# Reading a nanobody interface on a bacterial toxin

The nanobody studied here covers a helical surface of a bacterial toxin, where leucines and a tryptophan lie among acidic side chains.

Target sequence: MKKYVLTISEQATHDLEDIWLYIANDSPQVADKFLDFILEQCQLICSAPEIGRIRDELLPGIRSFPIKRYIVYYRVTAQSIEIIRILSGYRDIDSIF

Starting nanobody: QVQLQESGGGLVQPGGSLRLSCAASGFTFSSSNMYWVRQAPEKGLEWVSVIAKDGNNKLYADSVKGRFTVSRDNAKNTLYLQMNSLKPEDAAQYYCAKGMPFKPKVDNAVRGQGTQVTVSS

All structures and binding effects here are computed, so experiments might show something different. Residues are numbered sequentially along each chain, not by an antibody scheme. Each variant changes the binder, mainly in its binding loops (CDR1 to CDR3), and is built on and compared with the best design so far.

## 1. A52L

Binder Ala52, in CDR2, has no steady target contact. Should A52L go into affinity maturation?

Result: Optional; predicted binding is about the same, and Ala52 stays. The leucine reaches target Leu21, but this hydrophobic contact brings no evident benefit.

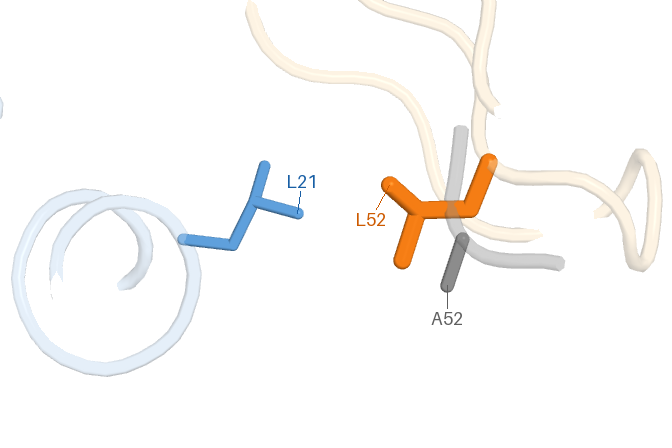
A52L beside target Leu21, with the old side chain gray, the new one orange and the target blue. Each close-up shows one of several predicted models, with close polar atoms joined by dashes; the text counts only contacts that most of the models share.

## 2. D107Q

Binder Asp107, in CDR3, also lacks a steady contact. If we introduce D107Q, does predicted binding go down?

Result: No, it goes up, and the change is kept. Gln107 rests against target Thr13. Removing a negative charge near an acidic surface probably helps.

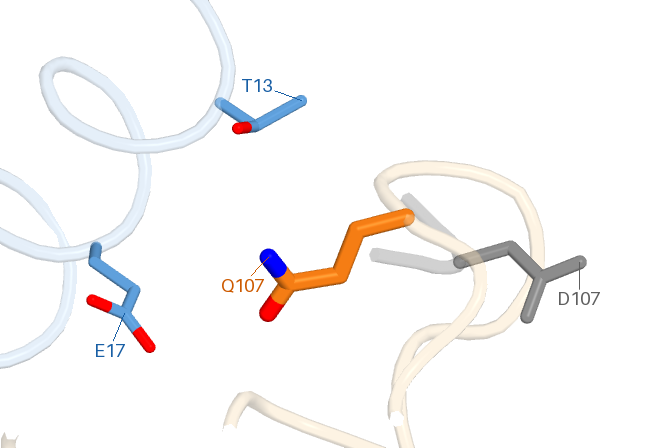
D107Q with target Thr13 and Glu17.

## 3. M100I, K103Y and Q107K

In CDR3, Met100 touches target Glu17, Trp20 and Leu35. Binder Lys103 meets target Leu35, Asp36 and the Asp32 backbone, while binder Gln107 touches target Thr13. Is the nanobody predicted to bind better with M100I, K103Y and Q107K?

Result: No, far worse, and the set is dropped. No reliable bound structure emerges, and this variant alone cannot assign blame.

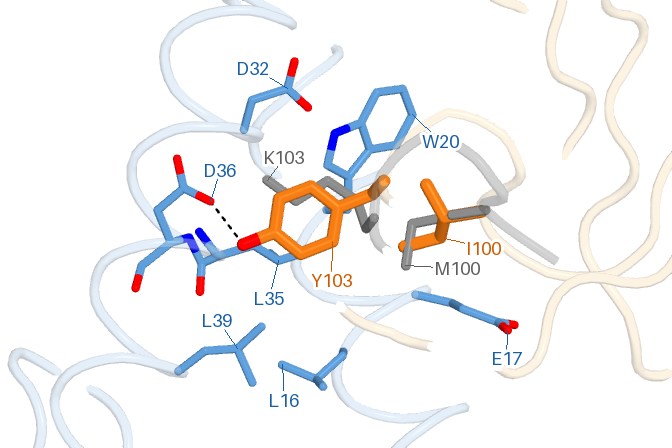
K103Y and M100I with target Glu17, Trp20, Leu35 and Asp36.

## 4. Q107K

Binder Gln107 still lies against target Thr13. How is predicted binding affected by Q107K alone?

Result: Positively, so it carries forward. Lys107 has no steady contact, though binder Val106 and Asn108 now touch target Thr13. The progression from aspartate to glutamine to lysine suggests longer-range attraction to the acidic target. Variant 3 therefore probably suffers from its other changes or their combination.

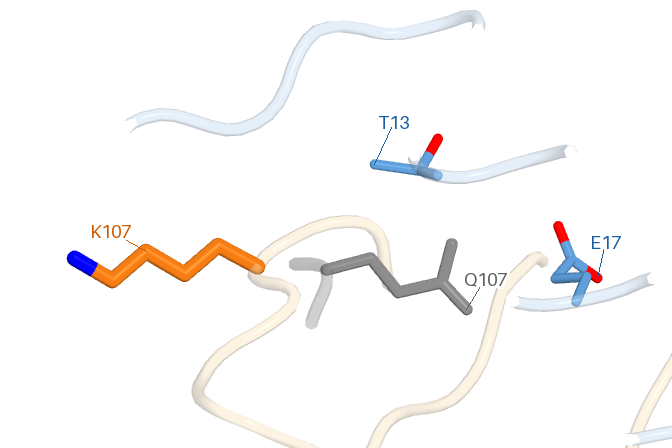
Q107K with target Thr13 and Glu17.

## 5. L59A and N108W

In CDR2, Leu59 touches target Leu21, Ala24 and Asn25; in CDR3, Asn108 touches target Thr13. Should L59A and N108W go into affinity maturation?

Result: Yes; together they boost predicted binding and are kept. Ala59 retains only target Asn25. Binder Trp108 covers target Ile8, Thr13 and Leu16 and hydrogen-bonds to Glu17. Elsewhere, binder Ser31 gains a bond to target His14, and binder Asn33 and Lys53 engage target Asp18, while some CDR3 contacts disappear. Either less crowding at 59 or more packing at 108 could explain the gain.

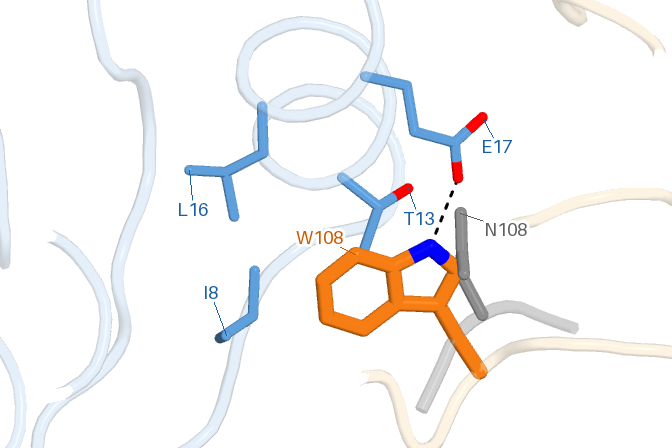
N108W with target Ile8, Thr13, Leu16 and Glu17.

## 6. S31E and K53H

The backbone of Ser31, in CDR1, hydrogen-bonds to target His14, and Lys53, in CDR2, forms a salt bridge with target Asp18. If we introduce S31E and K53H, does predicted binding go down?

Result: Yes, it drops, and neither is kept. Both positions lose their contacts, and binder Trp108 loses some too. Adding an acid while removing a positive charge plausibly suits this acidic surface poorly.

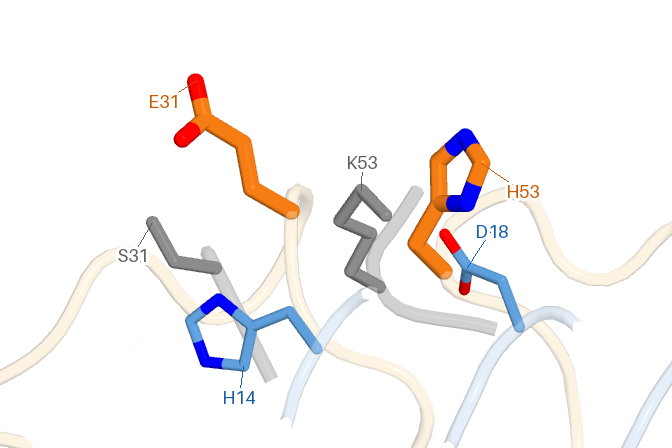
S31E and K53H with target His14 and Asp18.

## 7. S32N, Y35E and F102M

In CDR1, Ser32 grazes target His14, while binder Tyr35 hydrogen-bonds to target Glu17 and touches Trp20. Phe102, in CDR3, meets the same tryptophan. Is binding predicted to improve with S32N, Y35E and F102M?

Result: No, it is far worse, with no dependable complex, and the set is discarded. Losing two aromatic neighbours of target Trp20 may hurt, as may placing an acid beside target Glu17.

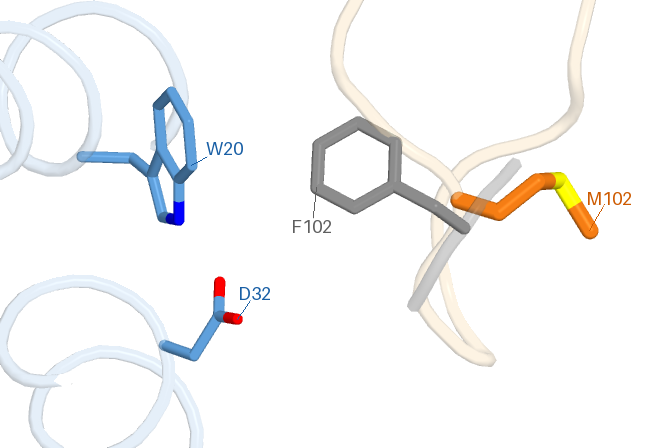
F102M with target Trp20 and Asp32.

## 8. A52T

Binder Ala52 now just brushes target Leu21. How is predicted binding affected by A52T?

Result: Very negatively, so alanine stays. The binder cannot be placed with confidence. Since leucine is tolerated in the starting design, size alone seems an unlikely cause; threonine's polarity or its branching near the backbone may matter more.

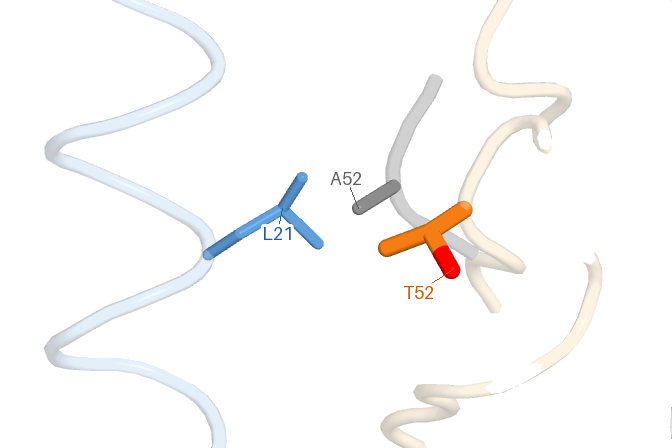
A52T with target Leu21.

## 9. K107Q

Binder Lys107 has no steady partner on the target. Should K107Q go into affinity maturation?

Result: No; it weakens predicted binding, and lysine stays. Gln107 touches target Thr13 and hydrogen-bonds to Glu17, so this variant gains contacts yet fares worse. As in variant 4, charge seems more valuable here.

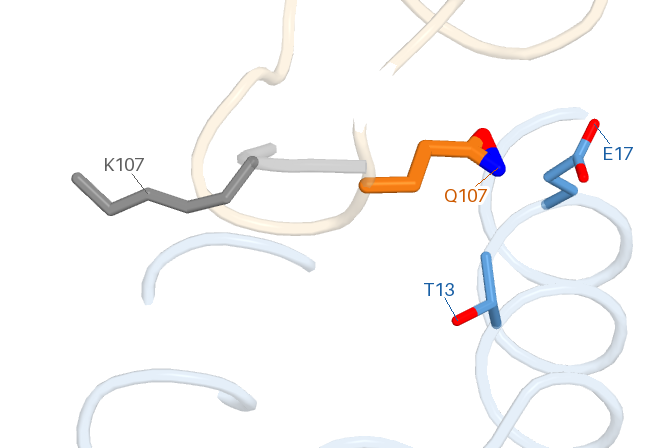
K107Q with target Thr13 and Glu17.

## 10. V50W, K58Y and W108Q

In CDR2, Val50 sits against target Trp20 and Leu21, and binder Lys58 skims target Leu21 and Asn25. Binder Trp108 contacts target Ile8, Thr13, Leu16 and Glu17. If we introduce V50W, K58Y and W108Q, does predicted binding go down?

Result: Yes, steeply, and the set is rejected. No convincing bound arrangement appears. Crowding in CDR2 or lost packing at 108 could contribute, but the effects cannot be separated.

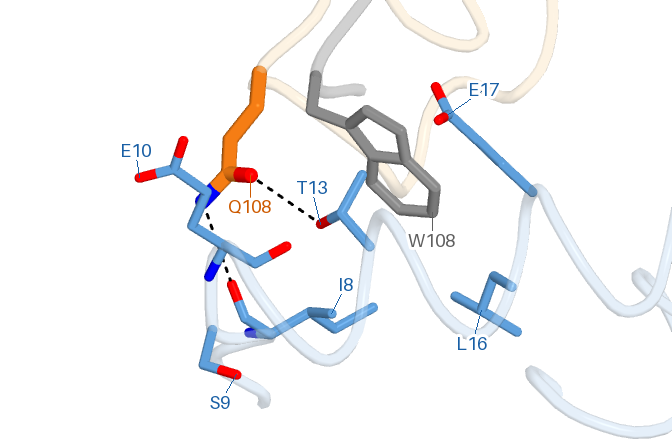
W108Q with target Ile8, Thr13, Leu16 and Glu17.

## 11. N33K

Asn33, in CDR1, hydrogen-bonds to target Asp18. Is the nanobody predicted to bind better with N33K?

Result: No, far worse, so asparagine stays. Lys33 touches target Glu17 and forms a salt bridge with Asp18, but binder Lys53 loses its own bridge to that aspartate, and binder Ser31 loses its bond to target His14. The longer side chain seems to displace an existing polar network.

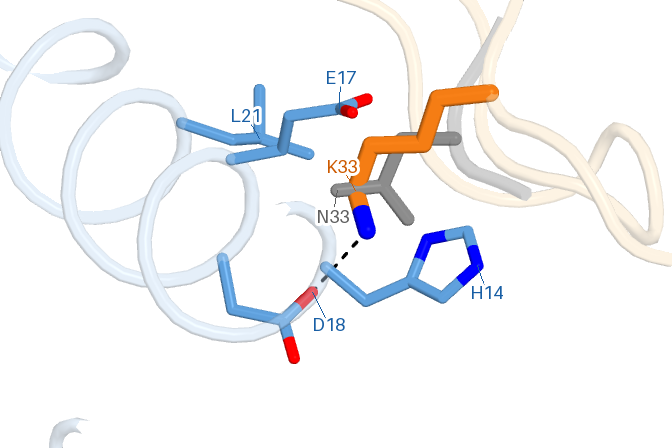
N33K with target His14, Glu17, Asp18 and Leu21.

## 12. V50N

Binder Val50 nestles against target Trp20 and Leu21. How is predicted binding affected by V50N?

Result: Very negatively, and valine stays. There is no trustworthy complex to inspect, but burying a polar amide against hydrophobic side chains is probably costly.

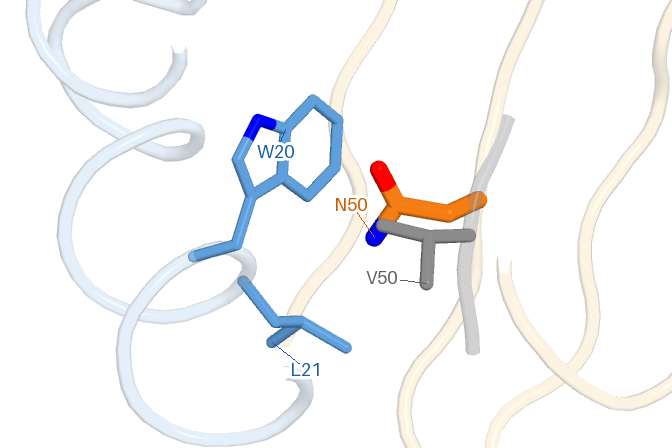
V50N with target Trp20 and Leu21.

## 13. Y35G

Binder Tyr35 lies against target Glu17 and Trp20, hydrogen-bonding to the former. Should Y35G go into affinity maturation?

Result: No; it severely undermines predicted binding and is dropped. Gly35 makes no steady contact, and the binder shifts, gaining CDR2 contacts while losing others in CDR1 and CDR3. The tyrosine's ring and hydroxyl probably help set its position.

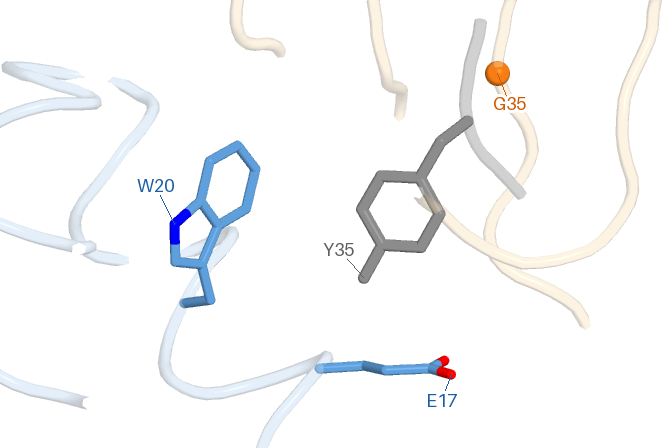
Y35G with target Glu17 and Trp20.

## 14. G99F

Gly99, in CDR3, only grazes target Glu17. If we introduce G99F, does predicted binding go down?

Result: Yes, sharply, so glycine stays. Phe99 reaches target Leu16, Glu17, Trp20 and Leu35, but with the binder docked differently. The original arrangement probably has no room for the ring.

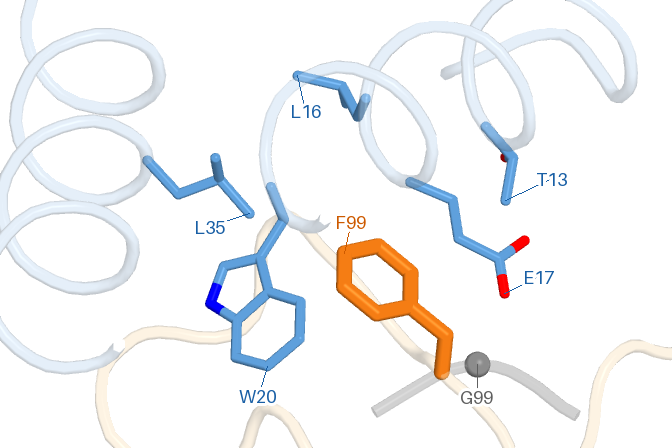
G99F with target Leu16, Glu17, Trp20 and Leu35.

## 15. Y35S, A59V and K103H

Binder Tyr35 meets target Glu17 and Trp20, and binder Ala59 touches target Asn25. Binder Lys103 touches target Leu35 and forms salt bridges with Asp32 and Asp36. Is binding predicted to improve with Y35S, A59V and K103H?

Result: No, it is far worse, and none is kept. Ser35 loses contact, Val59 touches target Trp20, Ala24 and Asn25, and binder His103 only hydrogen-bonds to target Asp36. Variant 13 makes the missing tyrosine a likely contributor.

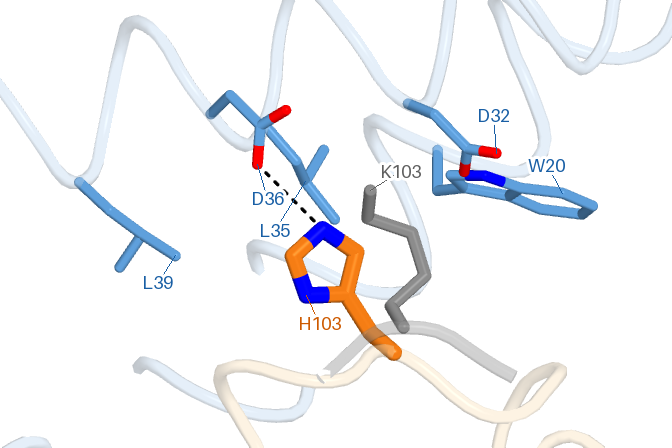
K103H with target Asp32, Leu35 and Asp36.

## 16. M100W

Binder Met100 fits among target Glu17, Trp20 and Leu35. How is predicted binding affected by M100W?

Result: Very negatively, with no reliable docking, so methionine stays. Its flexible, unbranched chain may fit where a rigid ring cannot, which could also apply to the branched isoleucine in variant 3.

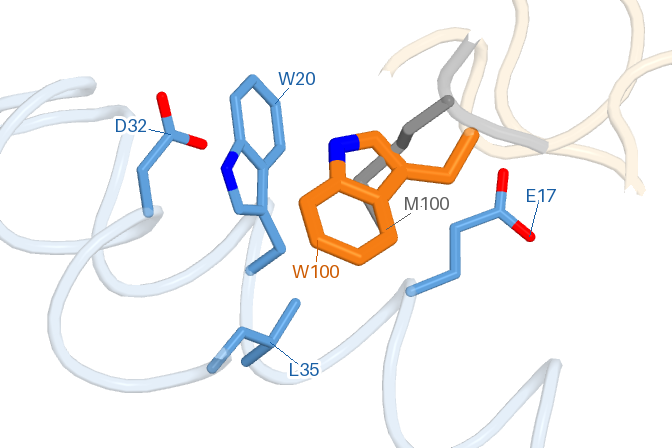
M100W with target Glu17, Trp20, Asp32 and Leu35.

## 17. K103Y, K107Q and W108N

Binder Lys103 engages target Asp32, Leu35 and Asp36, binder Lys107 has no steady contact, and binder Trp108 meets target Ile8, Thr13, Leu16 and Glu17. Should K103Y, K107Q and W108N go into affinity maturation?

Result: Yes; they raise predicted binding, and all are kept. Tyr103 lies along target Asp32, Leu35, Asp36 and Leu39, hydrogen-bonding to the side chain and backbone of Asp36. Binder Lys105 gains a salt bridge to that aspartate, while positions 107 and 108 make little or no contact. Tyrosine's blend of packing and hydrogen bonding is a plausible explanation, though K103Y is never tested alone.

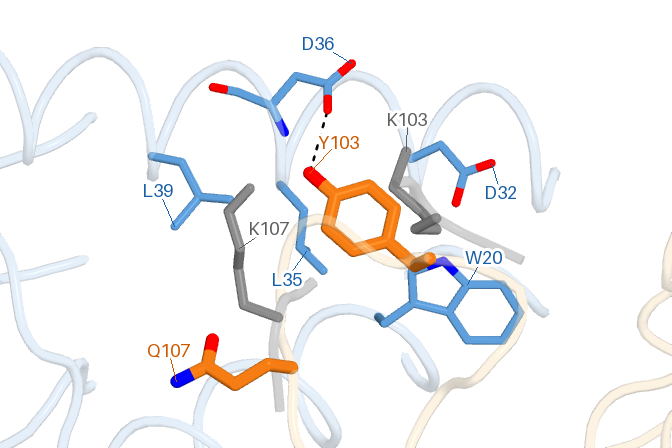
K103Y and K107Q with target Asp32, Leu35, Asp36 and Leu39.

## 18. A59L

Binder Ala59 touches only target Asn25. If we introduce A59L, does predicted binding go down?

Result: Yes, greatly, so alanine stays. Leu59 touches target Trp20, Leu21, Ala24 and Asn25, and these added contacts do not explain the loss. A small side chain may let the whole binder seat better, which would also fit variant 5.

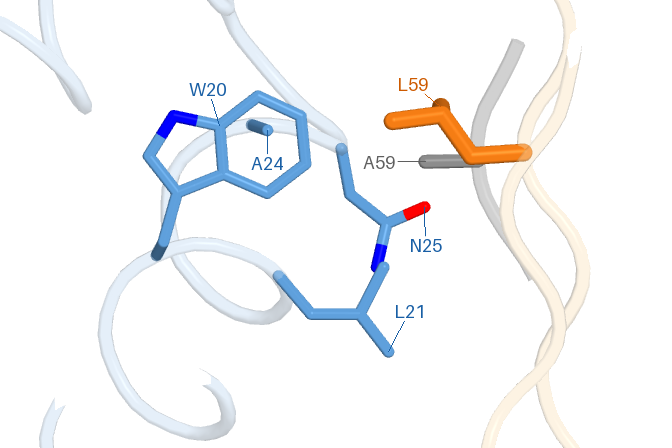
A59L with target Trp20, Leu21, Ala24 and Asn25.

## 19. N33R, F102L and Y103L

Binder Asn33 bonds to target Asp18, binder Phe102 touches target Trp20, and binder Tyr103 covers target Asp32, Leu35, Asp36 and Leu39. Is the nanobody predicted to bind better with N33R, F102L and Y103L?

Result: No, far worse, and the set is dropped. The binder docks differently: Arg33 pairs with target Asp32 and Asp36, binder Leu102 meets target Glu17, and binder Leu103 moves to target Glu17, Trp20 and Leu21. The replaced residues may jointly hold the earlier orientation.

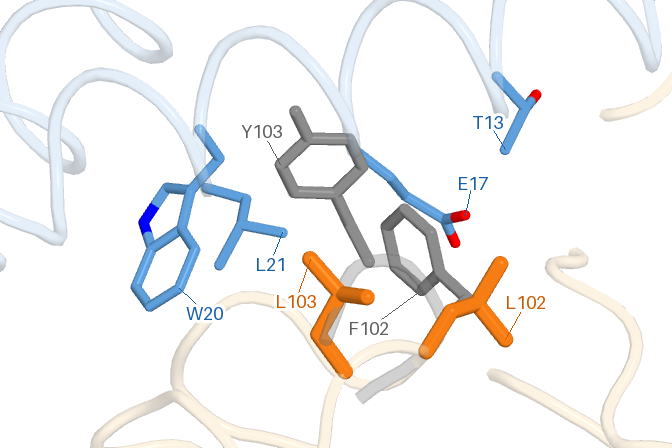
Y103L and F102L with target Glu17, Trp20 and Leu21, the old binder overlaid on the new pose.

## What this target wants from a binder

The best design overall is variant 17. It differs from the start by L59A, K103Y and D107Q, has a confidently modelled interface, and is predicted to bind far better.

Final nanobody: QVQLQESGGGLVQPGGSLRLSCAASGFTFSSSNMYWVRQAPEKGLEWVSVIAKDGNNKAYADSVKGRFTVSRDNAKNTLYLQMNSLKPEDAAQYYCAKGMPFYPKVQNAVRGQGTQVTVSS

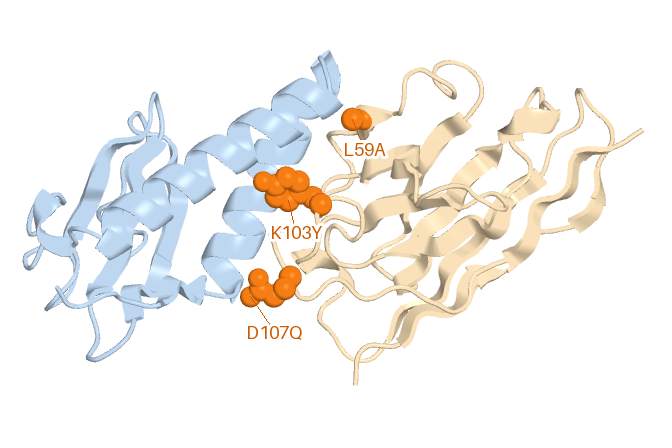
The final complex, with the target pale blue, the binder pale orange and side chains that differ from the start as orange spheres.

The predictions favor a hydrophobic centre, with binder Trp47, Met100 and Phe102 around target Trp20, and binder Val50 against target Leu21. Of the residues tried, compact, nonpolar valine suits position 50 and flexible methionine suits 100.

Around that centre, they favor well-placed partners for the target's acids: binder Tyr35 for Glu17, binder Asn33 and Lys53 for Asp18, and binder Tyr103 and Lys105 for Asp36. At binder position 107, single changes favor lysine over glutamine and glutamine over aspartate, although lysine is untested in the final design. Positions 59 and 99 fare best small.

They disfavor stripping away Tyr35, adding bulk at 59, 99 or 100, and placing asparagine at 50, threonine at 52 or a long basic side chain at 33. Added acids also look risky. Above all, a new contact is no guarantee of better predicted binding, especially when it displaces its neighbours or moves the binder.